# Changing a nanobody against an Acinetobacter cytoskeletal protein

The target is a polymer-forming cytoskeletal protein from Acinetobacter, possibly a single domain of it: MLNIENNLIIHEKIDQDVTILKGGFLTLHGQITRNLYIQAGGTAVIHGMVVENLYIDPQGTAIVNGMVCKDVLNKGSFSATGMVCGNVINLSKD

The starting nanobody, numbered sequentially along its chain: EVQLVESGGGLVQPGGSLRLSCAASGRTSSTDYMAWFRQAPGQEREFVAGIFGNDDSTLYADSVRGRFTNSRDNSKNTLYLQMNSLRAEDTAVYYCAAARFRGEVDISKPDDYDYWGQGTLVTVSS

The two are predicted to dock like this:
Amino acid sequence: MLNIENNLIIHEKIDQDVTILKGGFLTLHGQITRNLYIQAGGTAVIHGMVVENLYIDPQGTAIVNGMVCKDVLNKGSFSATGMVCGNVINLSKD
Amino acid sequence: EVQLVESGGGLVQPGGSLRLSCAASGRTSSTDYMAWFRQAPGQEREFVAGIFGNDDSTLYADSVRGRFTNSRDNSKNTLYLQMNSLRAEDTAVYYCAAARFRGEVDISKPDDYDYWGQGTLVTVSS
């Protein structure tokens, strides 16, 4: 599990699950080979790929310009110009 | 001010191993990013491995994944690079770098790192 609590741009392959913590901001051009989790106050901008699922907590934010190969489970803020191969499940009603 | 000092470079045969150390001194933030870069003659500096975050999570360049292990001691003032299965193409000056926790950092861009060591030479030759 890679935990990101700062602002990073990553072009490499991340061969593990990734969590964006409060205050973290990931710009991904590479690939996360597993799941991406976004906690409250975390943000991800995905130009590359998330091979498995994207999970967005309340007050978390994700923008997908690349691809999520499985599902997006959204309890926060989600937008996409790219592709979600599975389902986008919006649960932001608290 | 942060100062970084690399050590552990040397001459080694292909297939051999070396362990590099980077000692950090001065005023560091516990959230500073630390990374190894390398530069072969006539090449630009390239990202090798870095530790990002308090849990010592490490990212590796694809060219070294599975051969190099990056780690940090409990004080978080010393970064280690264990280099196994060395190849001739690993010959380079290896640099330790640190990026202060502020703004956005592209982990593969040398210009985004604020502090640099002087380098330690690794030569892999038969």

All structures and binding effects here are model predictions, and none is an experimental finding.

Round 1. After T58->L/G103->L, the binder is predicted to hold the target more loosely than the starting sequence does. T58 in CDR2 only grazes target Q16, and G103 in CDR3 only grazes target N7. The variant has no reliable pose, and such light contacts hardly explain the loss. One possibility is that CDR3 needs glycine's flexibility.

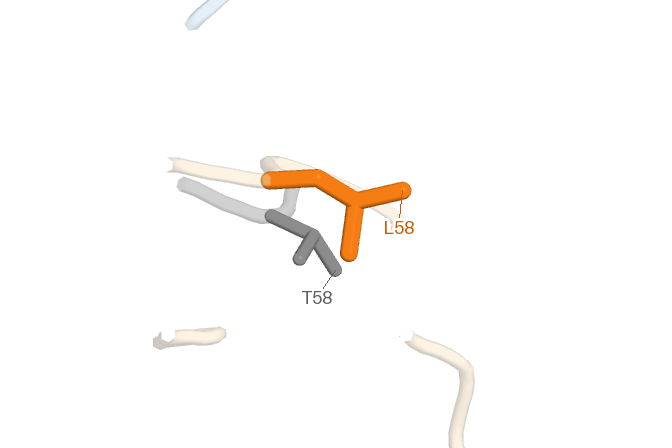
T58->L, with no target residue near enough to draw; close-ups show old side chains in gray, new ones in orange and target residues in blue. Only one of the repeated predictions is pictured each time, with dashes for its possible hydrogen bonds; the text follows the consensus of the predictions, so the two can differ.

Round 2. Against the parent sequence, still the starting one, L59->F/F101->V is predicted to make a poorer binder. L59 in CDR2 nestles against target L2, I10 and I14, while F101 in CDR3 rests on target N6. The variant's placement is uncertain. A rigid ring may fit that aliphatic patch less well than leucine, or valine may be too short to replace F101.

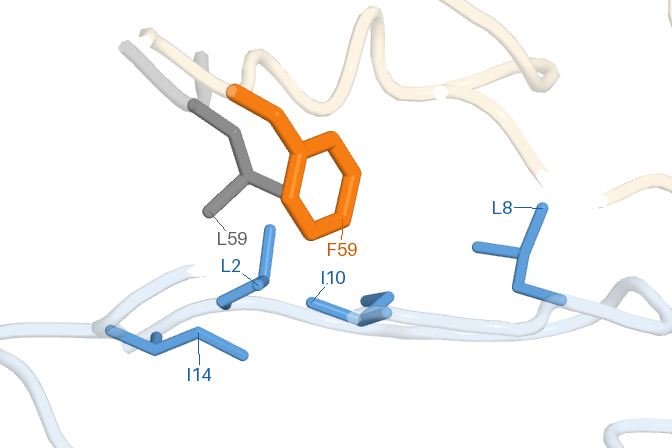
L59->F beside target L2, L8, I10 and I14.

Round 3. For V105->L/D106->K, predicted binding is lower, with no dependable pose. In the parent sequence, V105 in CDR3 makes backbone hydrogen bonds to target N7 and I9, like an added β-strand. D106 lies against target I9 and hydrogen-bonds to target H11. Leucine favors a strand less than valine does, and lysine cannot accept a side-chain hydrogen bond, so either could be responsible.

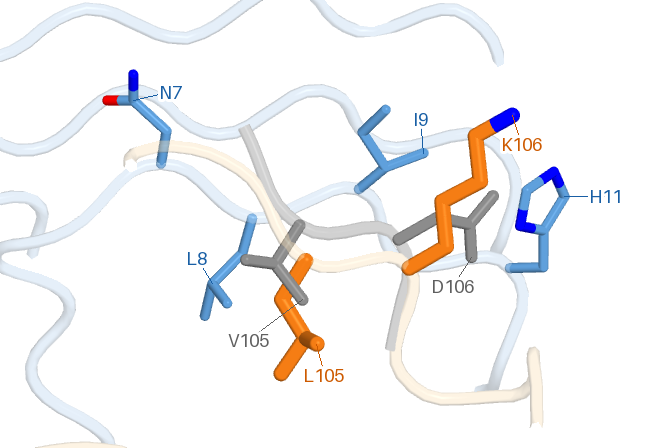
V105->L/D106->K with target N7, L8, I9 and H11.

Round 4. Engineered into the parent sequence, E104->Q/D106->P loosens modelled binding. E104 in CDR3 normally lies across target N7 and I9, but the variant cannot be placed with confidence. Glutamine keeps roughly the same shape without the charge. Proline removes the group that bonds to target H11 and may distort the neighboring backbone pairing.

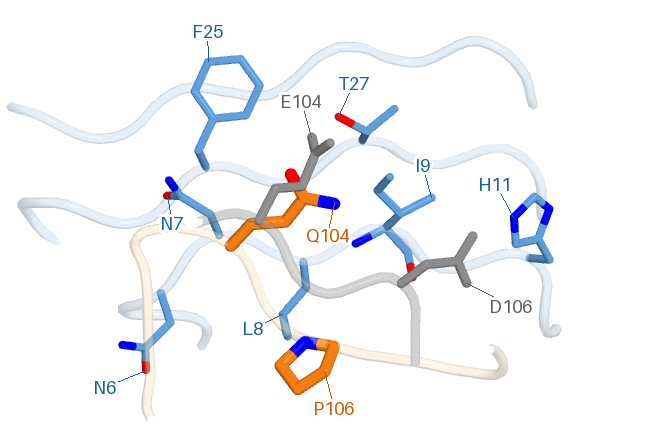
E104->Q/D106->P laid onto the parent's pose, near target N7, I9 and H11.

Round 5. The D55->E/A99->V variant is a stronger predicted binder than the parent sequence. D55 in CDR2 hydrogen-bonds to target N3, yet the longer E55 has no lasting contact, and CDR3 position 99 has none before or after. The contacts do not explain the gain. Both substitutions enter the parent sequence.

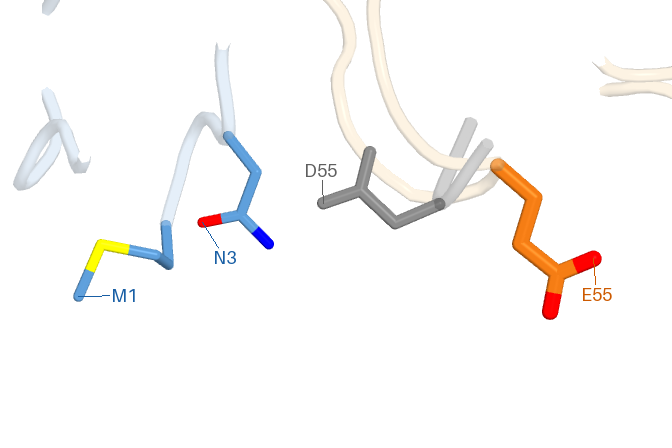
D55->E beside target M1 and N3.

Round 6. After S57->W/G103->S, the binder is expected to grip the target more loosely than the parent sequence does. S57 in CDR2 sits against target L2, and G103 brushes target N7. No convincing pose emerges. Tryptophan may be too bulky for a spot that serine occupies, though losing the glycine could also matter, as in round 1.

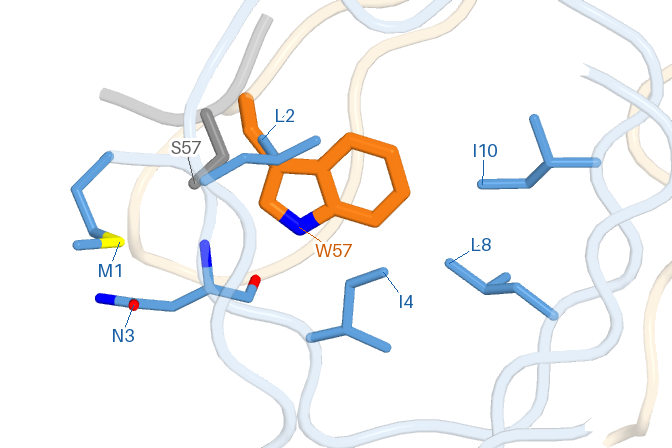
S57->W among target residues including M1, L2 and N3.

Round 7. N54->S/V105->D is predicted to leave a much poorer binder than the parent sequence, without a settled pose. N54 in CDR2 only skims target N3 and E5, whereas V105 pairs its backbone with target N7 and I9. Aspartate has the same backbone atoms but is a poor strand former, so disturbed pairing is a plausible cause.

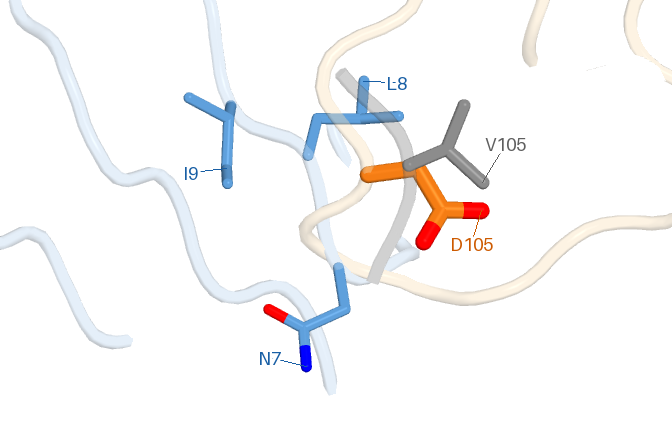
V105->D laid onto the parent's pose, beside target N7, L8 and I9.

Round 8. For Y33->N/F101->Y/G103->I, computed binding is far lower, and the pose is unresolved. Y33 in CDR1 hydrogen-bonds to target N6 and leans on target N6 and L8. F101 also meets target N6, and G103 lies at the edge of target N7. Removing one ring, adding a hydroxyl to another and stiffening CDR3 could each unsettle this end of the interface.

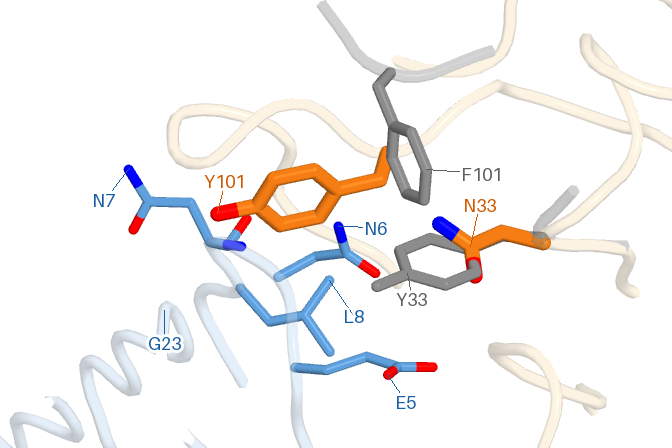
Y33->N/F101->Y laid onto the parent's pose, near target N6, N7 and L8.

Round 9. Introduced into the parent sequence, S57->V/R102->D/D106->E tightens predicted binding. V57 keeps serine's contact with target L2 and adds target Q16. E106 retains the contact with target I9 and the hydrogen bond to target H11, and now also lies against that histidine. CDR3 position 102 makes no stable contact either way. In the framework, F47 comes to rest on target E12 and R65 gains a salt bridge to target D15. A little more nonpolar surface and a longer acid may both help, although neither is tested alone. All three substitutions are carried forward.

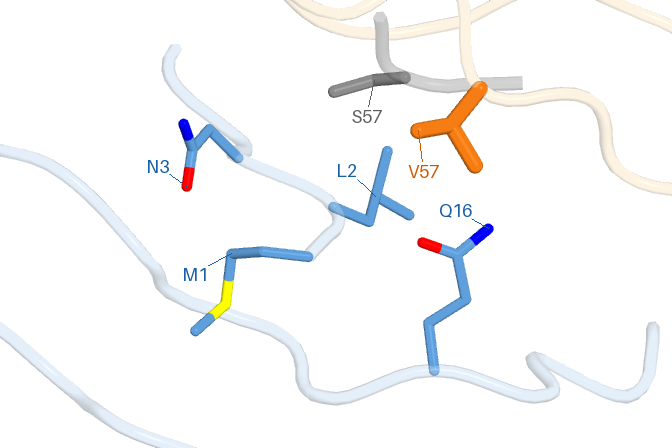
S57->V with target M1, L2, N3 and Q16.

Round 10. The F52->H/G53->K/I107->D variant is a far weaker predicted binder than the parent sequence and has no trustworthy pose. In CDR2, F52 grazes target L2, and G53 grazes target L2 and N3. I107 in CDR3 does more, hydrogen-bonding to target I9 through its backbone and pressing on target I10 and E12. Aspartate would put a negative charge beside a hydrophobic residue and another acid, which probably contributes.

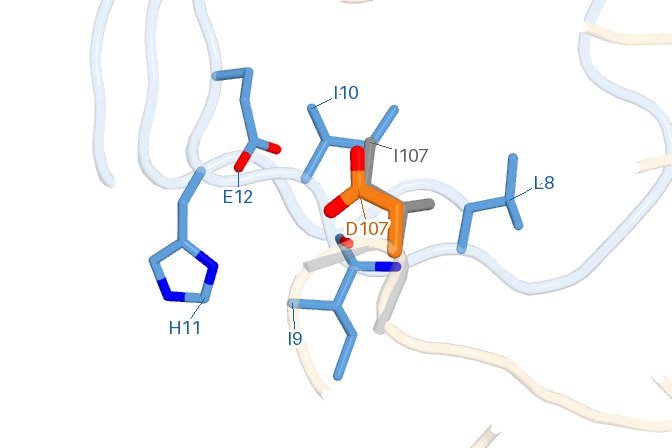
I107->D laid onto the parent's pose, beside target I9, I10 and E12.

Round 11. After V57->R/L59->V/F101->I, the modelled hold on the target is looser than the parent sequence's. R57 gives up target L2 and only brushes target Q16. The shorter V59 keeps target I10 but trades target I14 for E12, while I101 still meets target N6. Binder R65 also ends up near the like charge of target K13. Thinner coverage of the target's hydrophobic patch is a reasonable explanation.

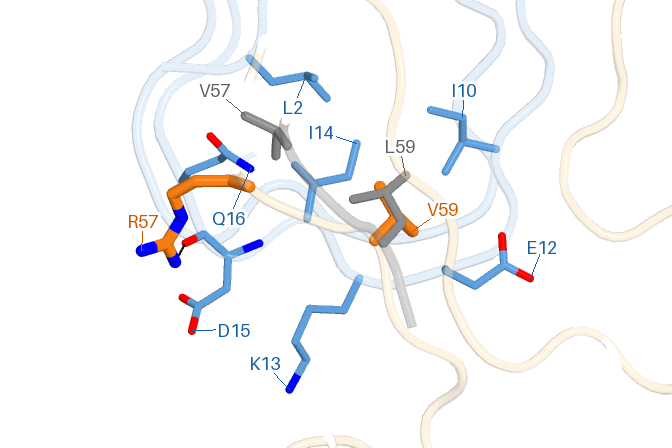
L59->V/V57->R with target L2, I10, E12, I14 and Q16.

Round 12. Against the parent sequence, E106->Q/I107->P is predicted to give a much poorer binder, with no clear placement. E106 touches target I9 and H11, and glutamine could in principle keep its hydrogen bond to the histidine. Proline, however, has no backbone NH to donate. It likely disrupts the pairing of I107 with target I9, along with the contacts to target I10 and E12.

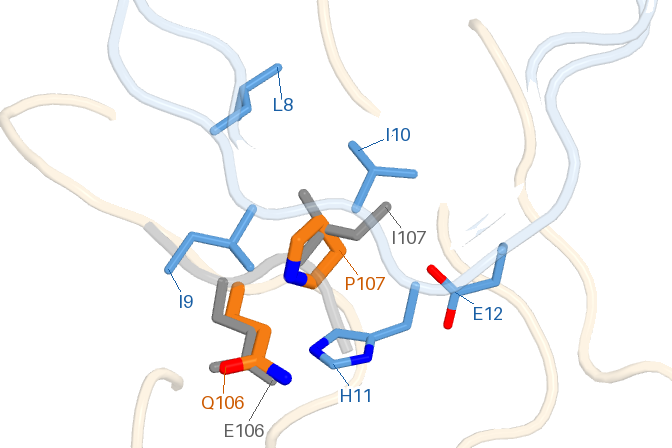
E106->Q/I107->P beside target I9, I10, H11 and E12.

Round 13. For Y33->W/S108->Y, expected binding drops sharply. In the parent sequence, Y33 rests on target L8, and S108 in CDR3 just reaches target H11 and E12. The variant has no credible pose. Both substitutions add bulk, at opposite ends of the paired strand, so crowding at either site could be the cause.

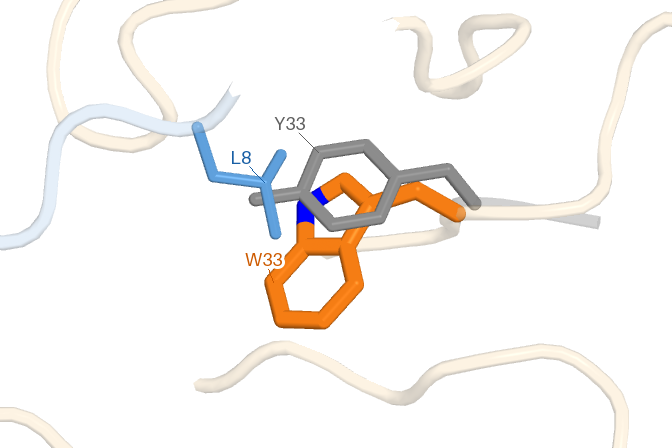
Y33->W laid onto the parent's pose, beside target L8.

Round 14. Built into the parent sequence, F52->D/L59->Y greatly loosens predicted binding and leaves the pose in doubt. F52 lightly touches target L2, and L59 sits against target I10 and I14. Aspartate brings a charge to a greasy surface, while tyrosine may be an awkward shape for it. With phenylalanine and valine also appearing in weaker variants, leucine seems the best fit tried at 59.

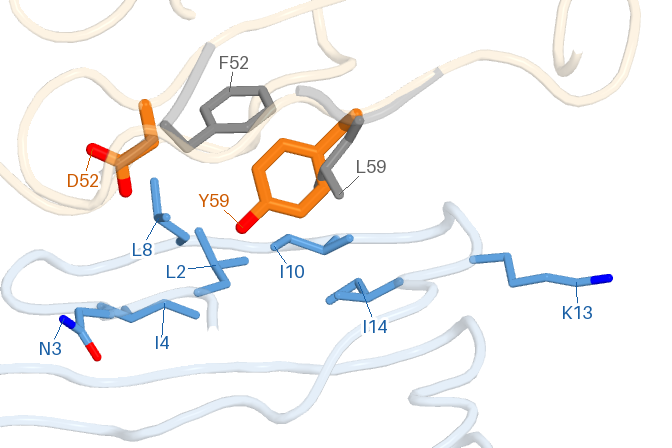
L59->Y/F52->D laid onto the parent's pose, near target L2, L8, I10 and I14.

Round 15. The N54->D/E104->F variant is a weaker predicted binder than the parent sequence. F104 keeps glutamate's contacts with target N7 and I9 and adds target F25, while D54 loses asparagine's contact with target N3. The extra aromatic contact does not deliver a net gain. The cost may lie in releasing target N3 or in removing the charge at 104.

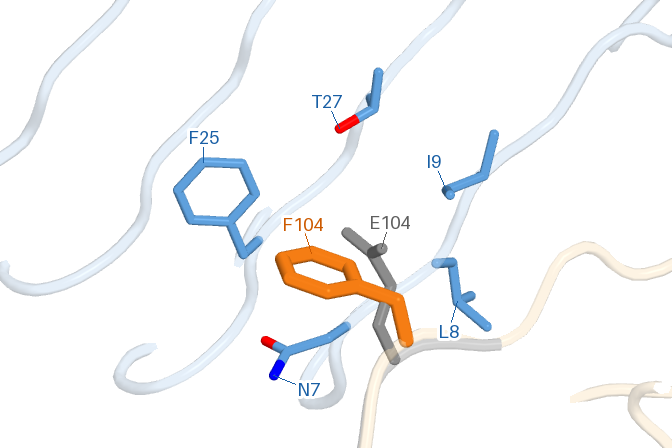
E104->F with target N7, I9, F25 and T27.

Round 16. After T31->I/K109->R, the binder is predicted to hold the target far more tightly than the parent sequence does. Neither position 31 in CDR1 nor position 109 in CDR3 has a persistent target contact, before or after. Elsewhere, F52 settles onto target L2 and L8, and E55 onto target L2, while Y33 lets go of target L8 and I107 of target E12. The effect may be indirect, through loop shape, but the contacts do not establish how. Both substitutions are kept.

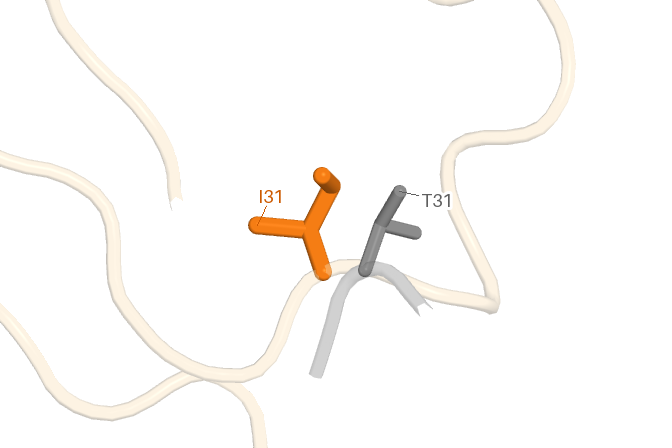
T31->I, with no target residue close enough to be drawn.

The best design overall combines T31->I/D55->E/S57->V/A99->V/R102->D/D106->E/K109->R. It has a confidently modelled interface and is predicted to bind far better than the starting nanobody.

Its sequence is: EVQLVESGGGLVQPGGSLRLSCAASGRTSSIDYMAWFRQAPGQEREFVAGIFGNEDVTLYADSVRGRFTNSRDNSKNTLYLQMNSLRAEDTAVYYCAAVRFDGEVEISRPDDYDYWGQGTLVTVSS

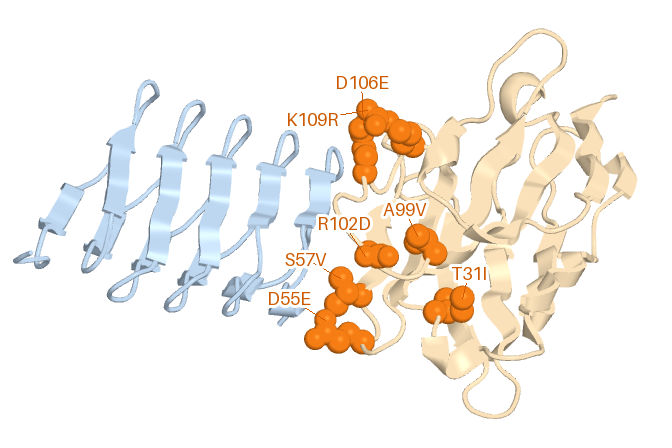
The whole final complex, with the target pale blue, the binder pale orange and the side chains that differ from the start as orange spheres.

So what does this target want? The predictions favor a CDR3 that runs alongside its N7 to I9 strand, with the β-branched V105 and I107 supplying backbone hydrogen bonds and I107 resting on target I10. Around them, they favor F101 on target N6 and L8, E104 across target N7 and I9, and an acid at 106 that hydrogen-bonds to target H11.

In CDR2, they favor well-fitted hydrophobic side chains: F52 on target L2 and L8, V57 on target L2 and Q16, and L59 on target I10, E12 and I14. Polar contacts flank this patch. E55 hydrogen-bonds to target N3 in the final model, and framework R65 bonds to the backbone of target K13 and forms a salt bridge with target D15, despite the nearby charge of that lysine. Framework F47 covers target E12.

The predictions argue against proline or aspartate at 107, aspartate at 105, proline or lysine at 106, polar replacements for F52, large residues at 57 and rings at 59. They also favor keeping Y33 and G103. Every round changes several residues at once, so these preferences are inferences, and the gains that arrive without direct contacts suggest that positions outside the interface deserve attention too.